# Shaping a minibinder against an RNA 2',3'-cyclic phosphodiesterase

The target is an RNA 2',3'-cyclic phosphodiesterase from Paenibacillus, an enzyme of a family that opens cyclic phosphates at RNA ends. The binding site spans strands and loops that mix aromatic, polar and positively charged side chains.

Target sequence: MTRPRLFLALPLDQEQRSWLRRLREELQPALPFQKWVHTDDLHITLKFLGETETVAVSAISSLMRGLAAASSPLALSLQRFGTFGKPSAPSILWIGVGGDMDALRHLHAQSEKAMESAGFAPDNRSYSPHLTVARNYAGAAAFSKAGLASAEQMLAAHSTGMHWTVEQIILYRSHLGRTPMYEAVDRFPLG

Starting minibinder, 63 residues: SREKLESYYRMLKRYLESGMKPSSSSSSSSEEEEFYEYFNPDELSPNDISNLLDDMLDILLQQ

The binder's third helix supplies most of the starting contacts, helped by the preceding loop and the other two helices. Each round edits the incumbent, the best design so far, and is compared with it. All structures and binding effects are computed, and none has been tested experimentally.

## Around target F48 and R5

Round 1 tries S50->K in the third helix, which is predicted to weaken binding. Serine hydrogen-bonds to target R5 and rests against target F48, whereas the lysine variant cannot be placed reliably. Repulsion between lysine and that arginine is a plausible cause.

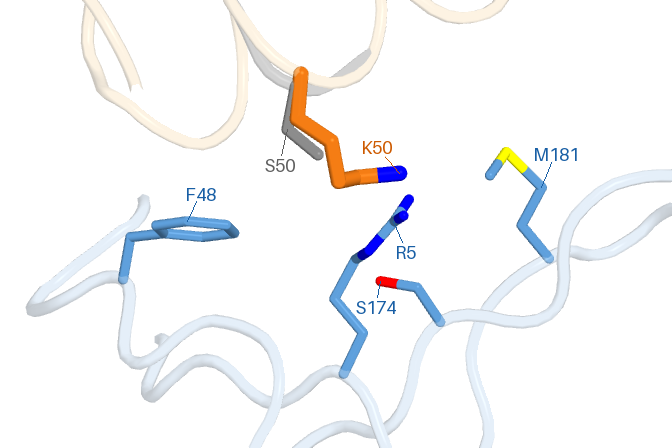
S50->K near target R5, F48, S174 and M181, with the old side chain gray, the new one orange and target residues blue. Only one of the repeated predictions is pictured each time, with dashes for its possible hydrogen bonds; the text goes by what most predictions agree on, which may be fewer bonds.

In round 2, L16->F in the first helix ranks higher and becomes the incumbent. Both side chains lie against target F48, so the benefit may come from a better fit between aromatic rings. Binder N47 meanwhile loses its packing against target T45.

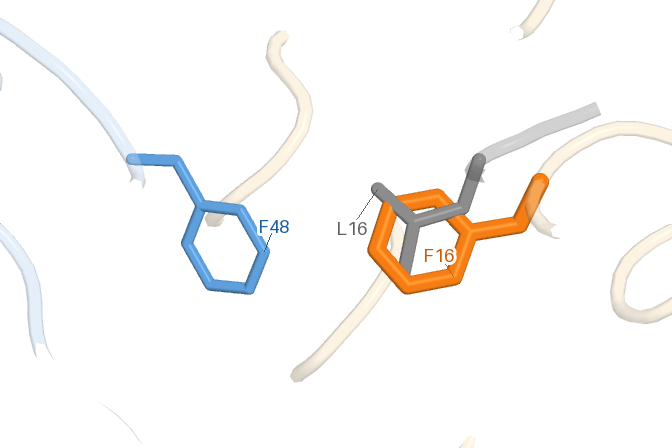
L16->F beside target F48.

Round 3, D54->Y in the third helix, reduces predicted binding. Tyrosine keeps the contact with target L176 and reaches target M181, but gives up the salt bridge to target R5. Hydrophobic contact seems a poor exchange for that charge pair, although other contacts also shift, including a lost hydrogen bond from binder D55 to target N136.

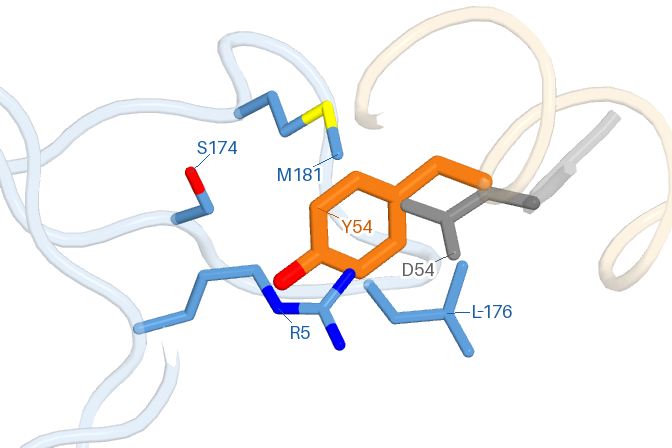
D54->Y among target R5, S174, L176 and M181.

Round 4 combines E43->W + D54->F and ranks far lower. In the incumbent, loop residue E43 touches target F84 and binder D54 pairs with target R5; the variant has no dependable bound arrangement. Losing the salt bridge may again matter, but either edit could be responsible.

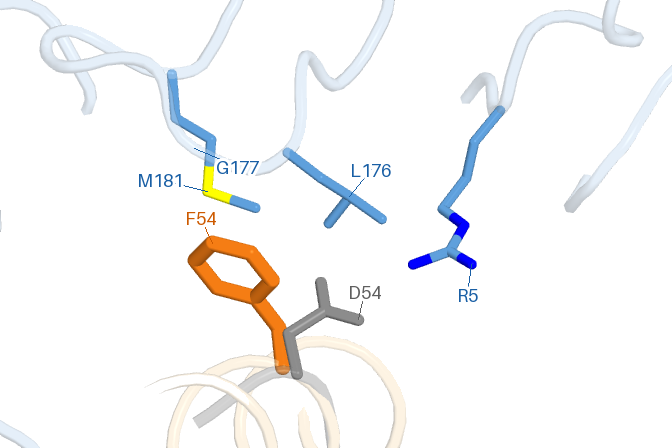
D54->F with target R5, L176, G177 and M181.

## The central strands and neighboring loops

In round 5, N47->H near the start of the third helix is predicted to strengthen binding, and it joins F16 in the incumbent. Asparagine touches target F7 and F48 and hydrogen-bonds to target H43 and T45. Histidine keeps the T45 bond and fits against all of these residues, suggesting that its compact polar ring fills the pocket more fully. Binder P46 also gains contact with target D123.

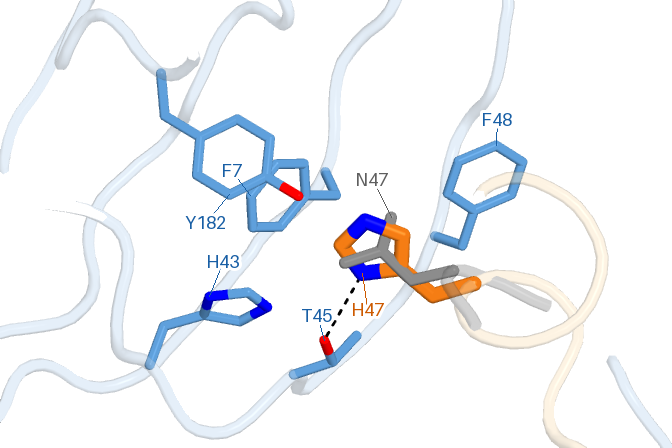
N47->H surrounded by target F7, H43, T45, F48 and Y182.

Round 6, F39->H + H47->M, is predicted to be severely damaging. Binder position 39, in the second helix, only grazes the target with either side chain. Methionine contacts target F7, T45, F48 and Y182, but loses the T45 hydrogen bond and the contact with target H43. The pocket may need a polar partner, though the paired edits leave this uncertain.

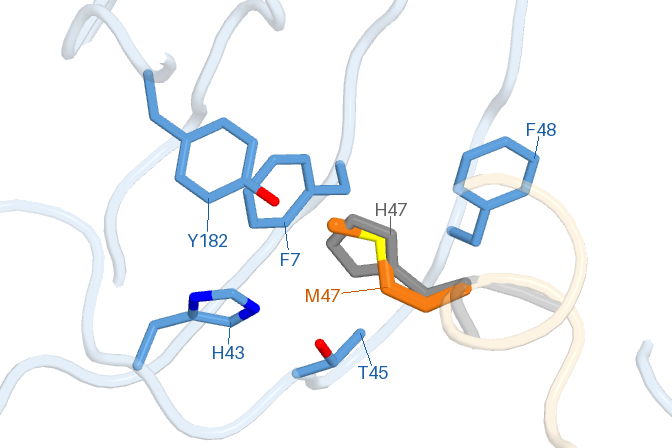
H47->M with target F7, H43, T45, F48 and Y182.

With E43->Y + D48->Q in round 7, predicted binding falls sharply. Tyrosine loses glutamate's hydrogen bond to the backbone of target G85 and only brushes target F84 and R125. In the third helix, glutamine preserves aspartate's contact with target I92 and hydrogen bond to target H130, and also reaches target F84. The looser loop contact or the removal of negative charge could explain the drop.

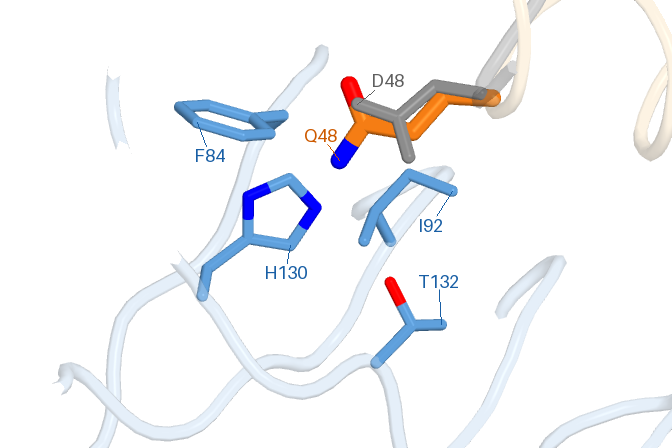
D48->Q near target F84, I92, H130 and T132.

Round 8 makes the single edit D48->Y, which ranks far lower. Aspartate sits against target I92 while bonding to target H130, and no reliable complex emerges with tyrosine. The ring may be too large, or the missing charge may matter.

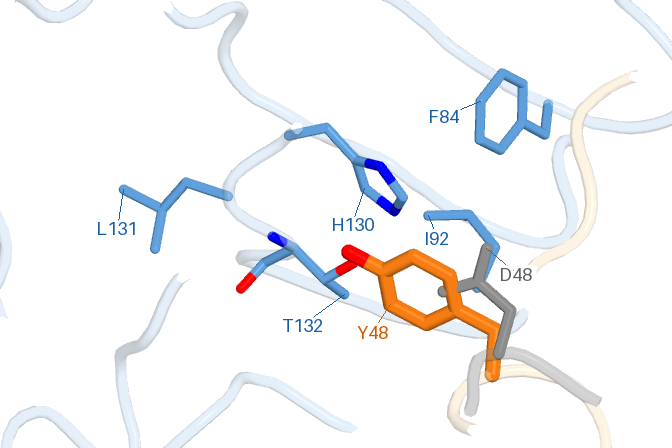
D48->Y, overlaid on the earlier design's pose, with target F84, I92, H130, L131 and T132.

In round 9, F39->H + H47->Y is predicted to diminish binding greatly. Binder H39 gains a hydrogen bond to target S91, while binder L52 loses contact with target I92. Tyrosine touches the same pocket residues as histidine, but bonds to target H43 instead of T45. That switch may be costly, although F39->H, shared with round 6, could contribute to both results.

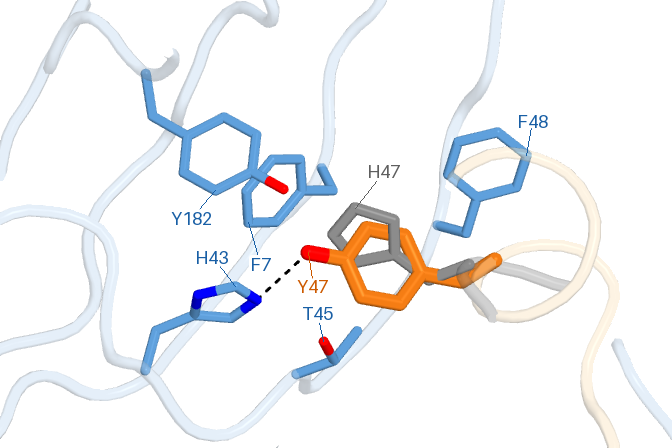
H47->Y among target F7, H43, T45, F48 and Y182.

Round 10, E37->F in the second helix, is predicted to weaken binding. The backbone hydrogen bond to target K86 survives, but the salt bridge to that lysine disappears. Glutamate's charge therefore appears useful here.

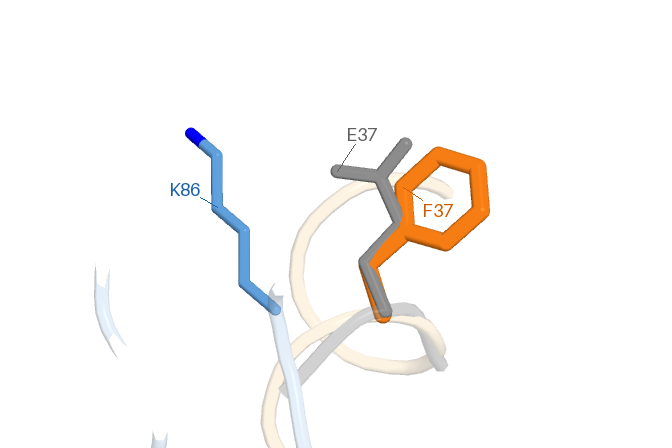
E37->F beside target K86.

In round 11, D48->N greatly reduces predicted binding. Aspartate's contacts with target I92 and H130 give way to an uncertain placement of the binder. Asparagine is nearly the same size but neutral, so charge is the likelier requirement, consistent with the glutamine and tyrosine variants.

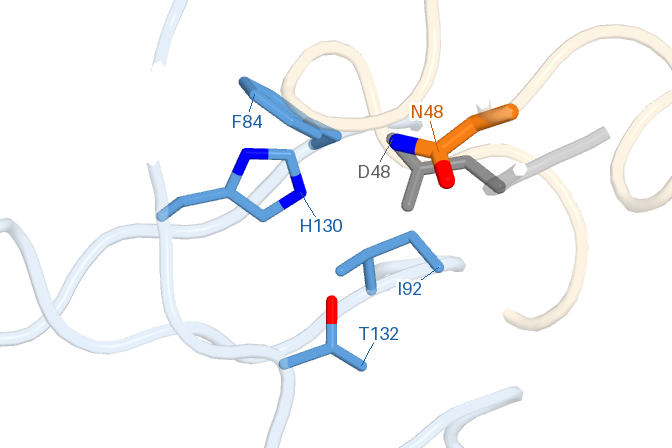
D48->N, overlaid on the earlier design's pose, with target F84, I92, H130 and T132.

## Beside target R5 and R125

Round 12 pairs E43->G + S50->D and ranks lower. Aspartate retains serine's contact with target F48 and adds a salt bridge to target R5. Glycine, however, loses the hydrogen bond to target G85 and most of the contact with target F84. Those losses, or a more flexible loop, may outweigh the new charge pair, but neither edit is tested alone.

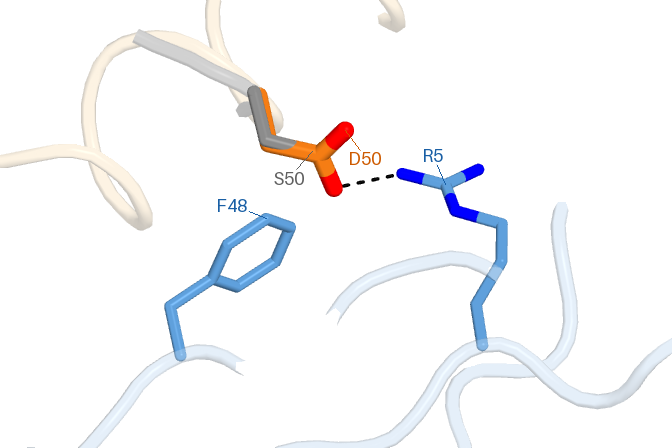
S50->D with target R5 and F48.

In round 13, S50->E leaves predicted binding essentially unchanged, and the incumbent keeps serine. Glutamate stays against target F48 and forms a salt bridge with target R5, while binder P46 and H47 lose packing against target D123 and T45, respectively. The gains and losses may cancel: an added salt bridge need not improve a design.

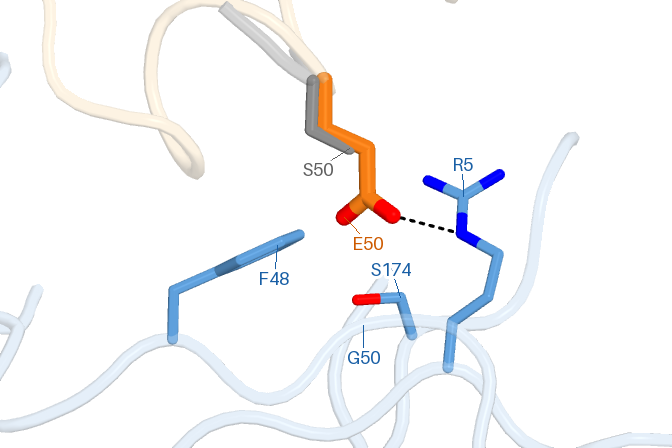
S50->E near target R5, F48, G50 and S174.

Round 14, P41->A in the loop before the third helix, is predicted to be strongly damaging. Proline's backbone hydrogen-bonds to target R125, whereas alanine makes no lasting target contact. Proline restricts backbone rotation and probably holds the loop in a suitable shape.

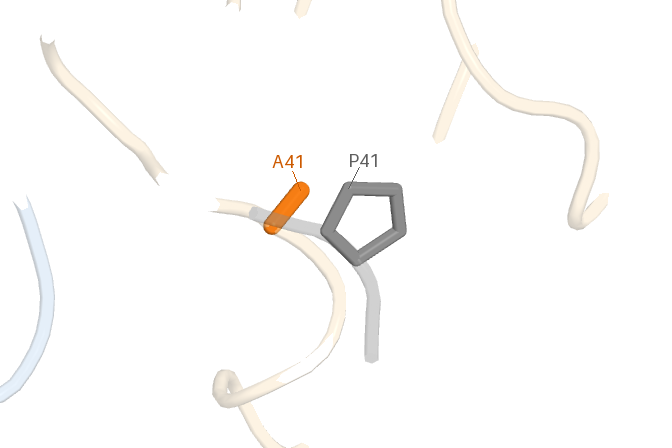
P41->A, with no target residue close enough to be drawn.

## Around target I92, R135 and the G85 loop

In round 15, H47->N + L52->I ranks far lower. Asparagine bonds to target H43 but lacks histidine's bond and packing with target T45. Further along the third helix, leucine touches target S91, I92 and R135, while isoleucine, which branches nearer the backbone, reaches only I92. Undoing round 5 probably explains part of the drop, and the reduced reach may add to it.

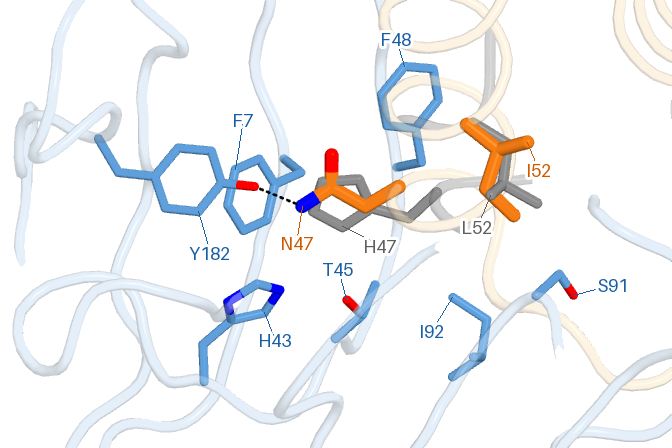
H47->N + L52->I with target F7, H43, T45, F48, S91, I92 and Y182.

Round 16, L52->F, is predicted to weaken binding substantially. Phenylalanine keeps leucine's partners, target S91, I92 and R135, and binder Y38 even gains contacts with target S91 and N136. The contacts do not explain this result, though leucine's shape may simply fit better.

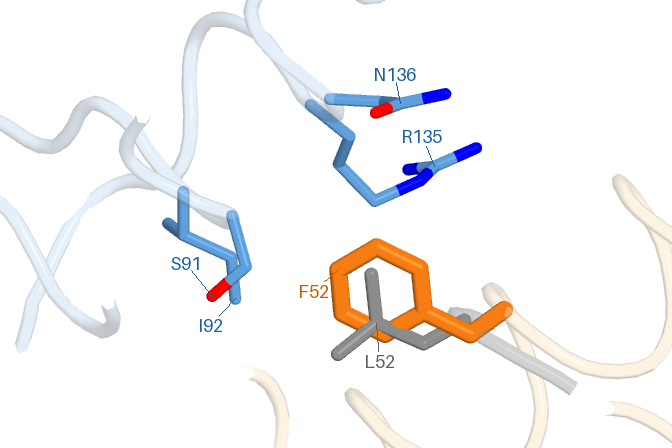
L52->F among target S91, I92, R135 and N136.

In round 17, N40->M + I59->E is predicted to boost binding, and both edits enter the incumbent. In the loop, methionine settles against target G85, where the previous incumbent's asparagine has no persistent contact. Near the end of the third helix, glutamate only skims target Q34, against which isoleucine rests. The new loop packing is a possible explanation, but the edits' contributions cannot be separated.

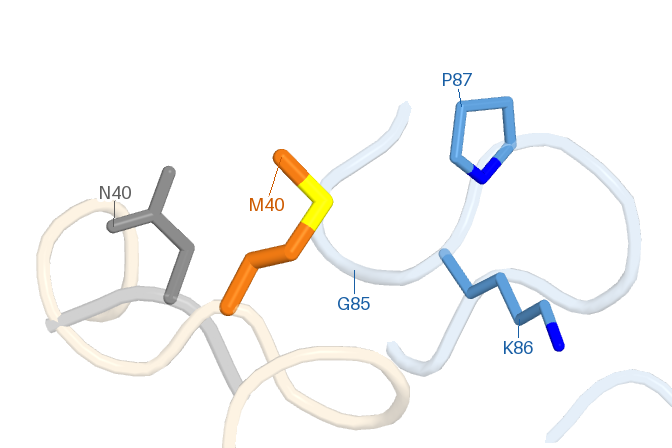
N40->M beside target G85, K86 and P87.

## The whole interface

The best design carries L16->F + N40->M + N47->H + I59->E. It ranks far higher than the starting design, and its interface is modeled with confidence.

Final sequence: SREKLESYYRMLKRYFESGMKPSSSSSSSSEEEEFYEYFMPDELSPHDISNLLDDMLDELLQQ

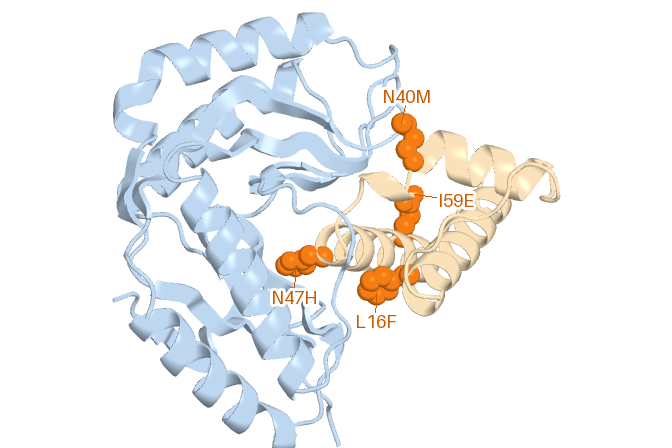
The final complex, with the target pale blue, the binder pale orange and side chains that differ from the start as orange spheres.

The predictions favor a third helix that matches the target in both shape and charge. Binder position 47 suits histidine, which nestles among target F7, H43, T45 and F48 and, in the final model, hydrogen-bonds to target T45 and Y182. Binder position 48 favors aspartate facing target H130 and T132, and position 52 favors leucine against target S91, I92 and R135. Binder D54 supplies an acid for target R5. Binder D55 pairs with target K35 and R135, and binder N51 bonds to target Y182, although neither position is varied.

Around this core, the models favor phenylalanine at binder position 16 against target F48, glutamate at 37 near target K86, and proline at 41 in the loop. Binder M40 and E59 are supported only as a pair, and the case for keeping binder F39 and E43 also rests on combined edits. Binder position 50 accepts serine or glutamate. The predictions argue against lysine there, neutral replacements for binder D48, and aromatic rings in place of binder E37, L52 or D54.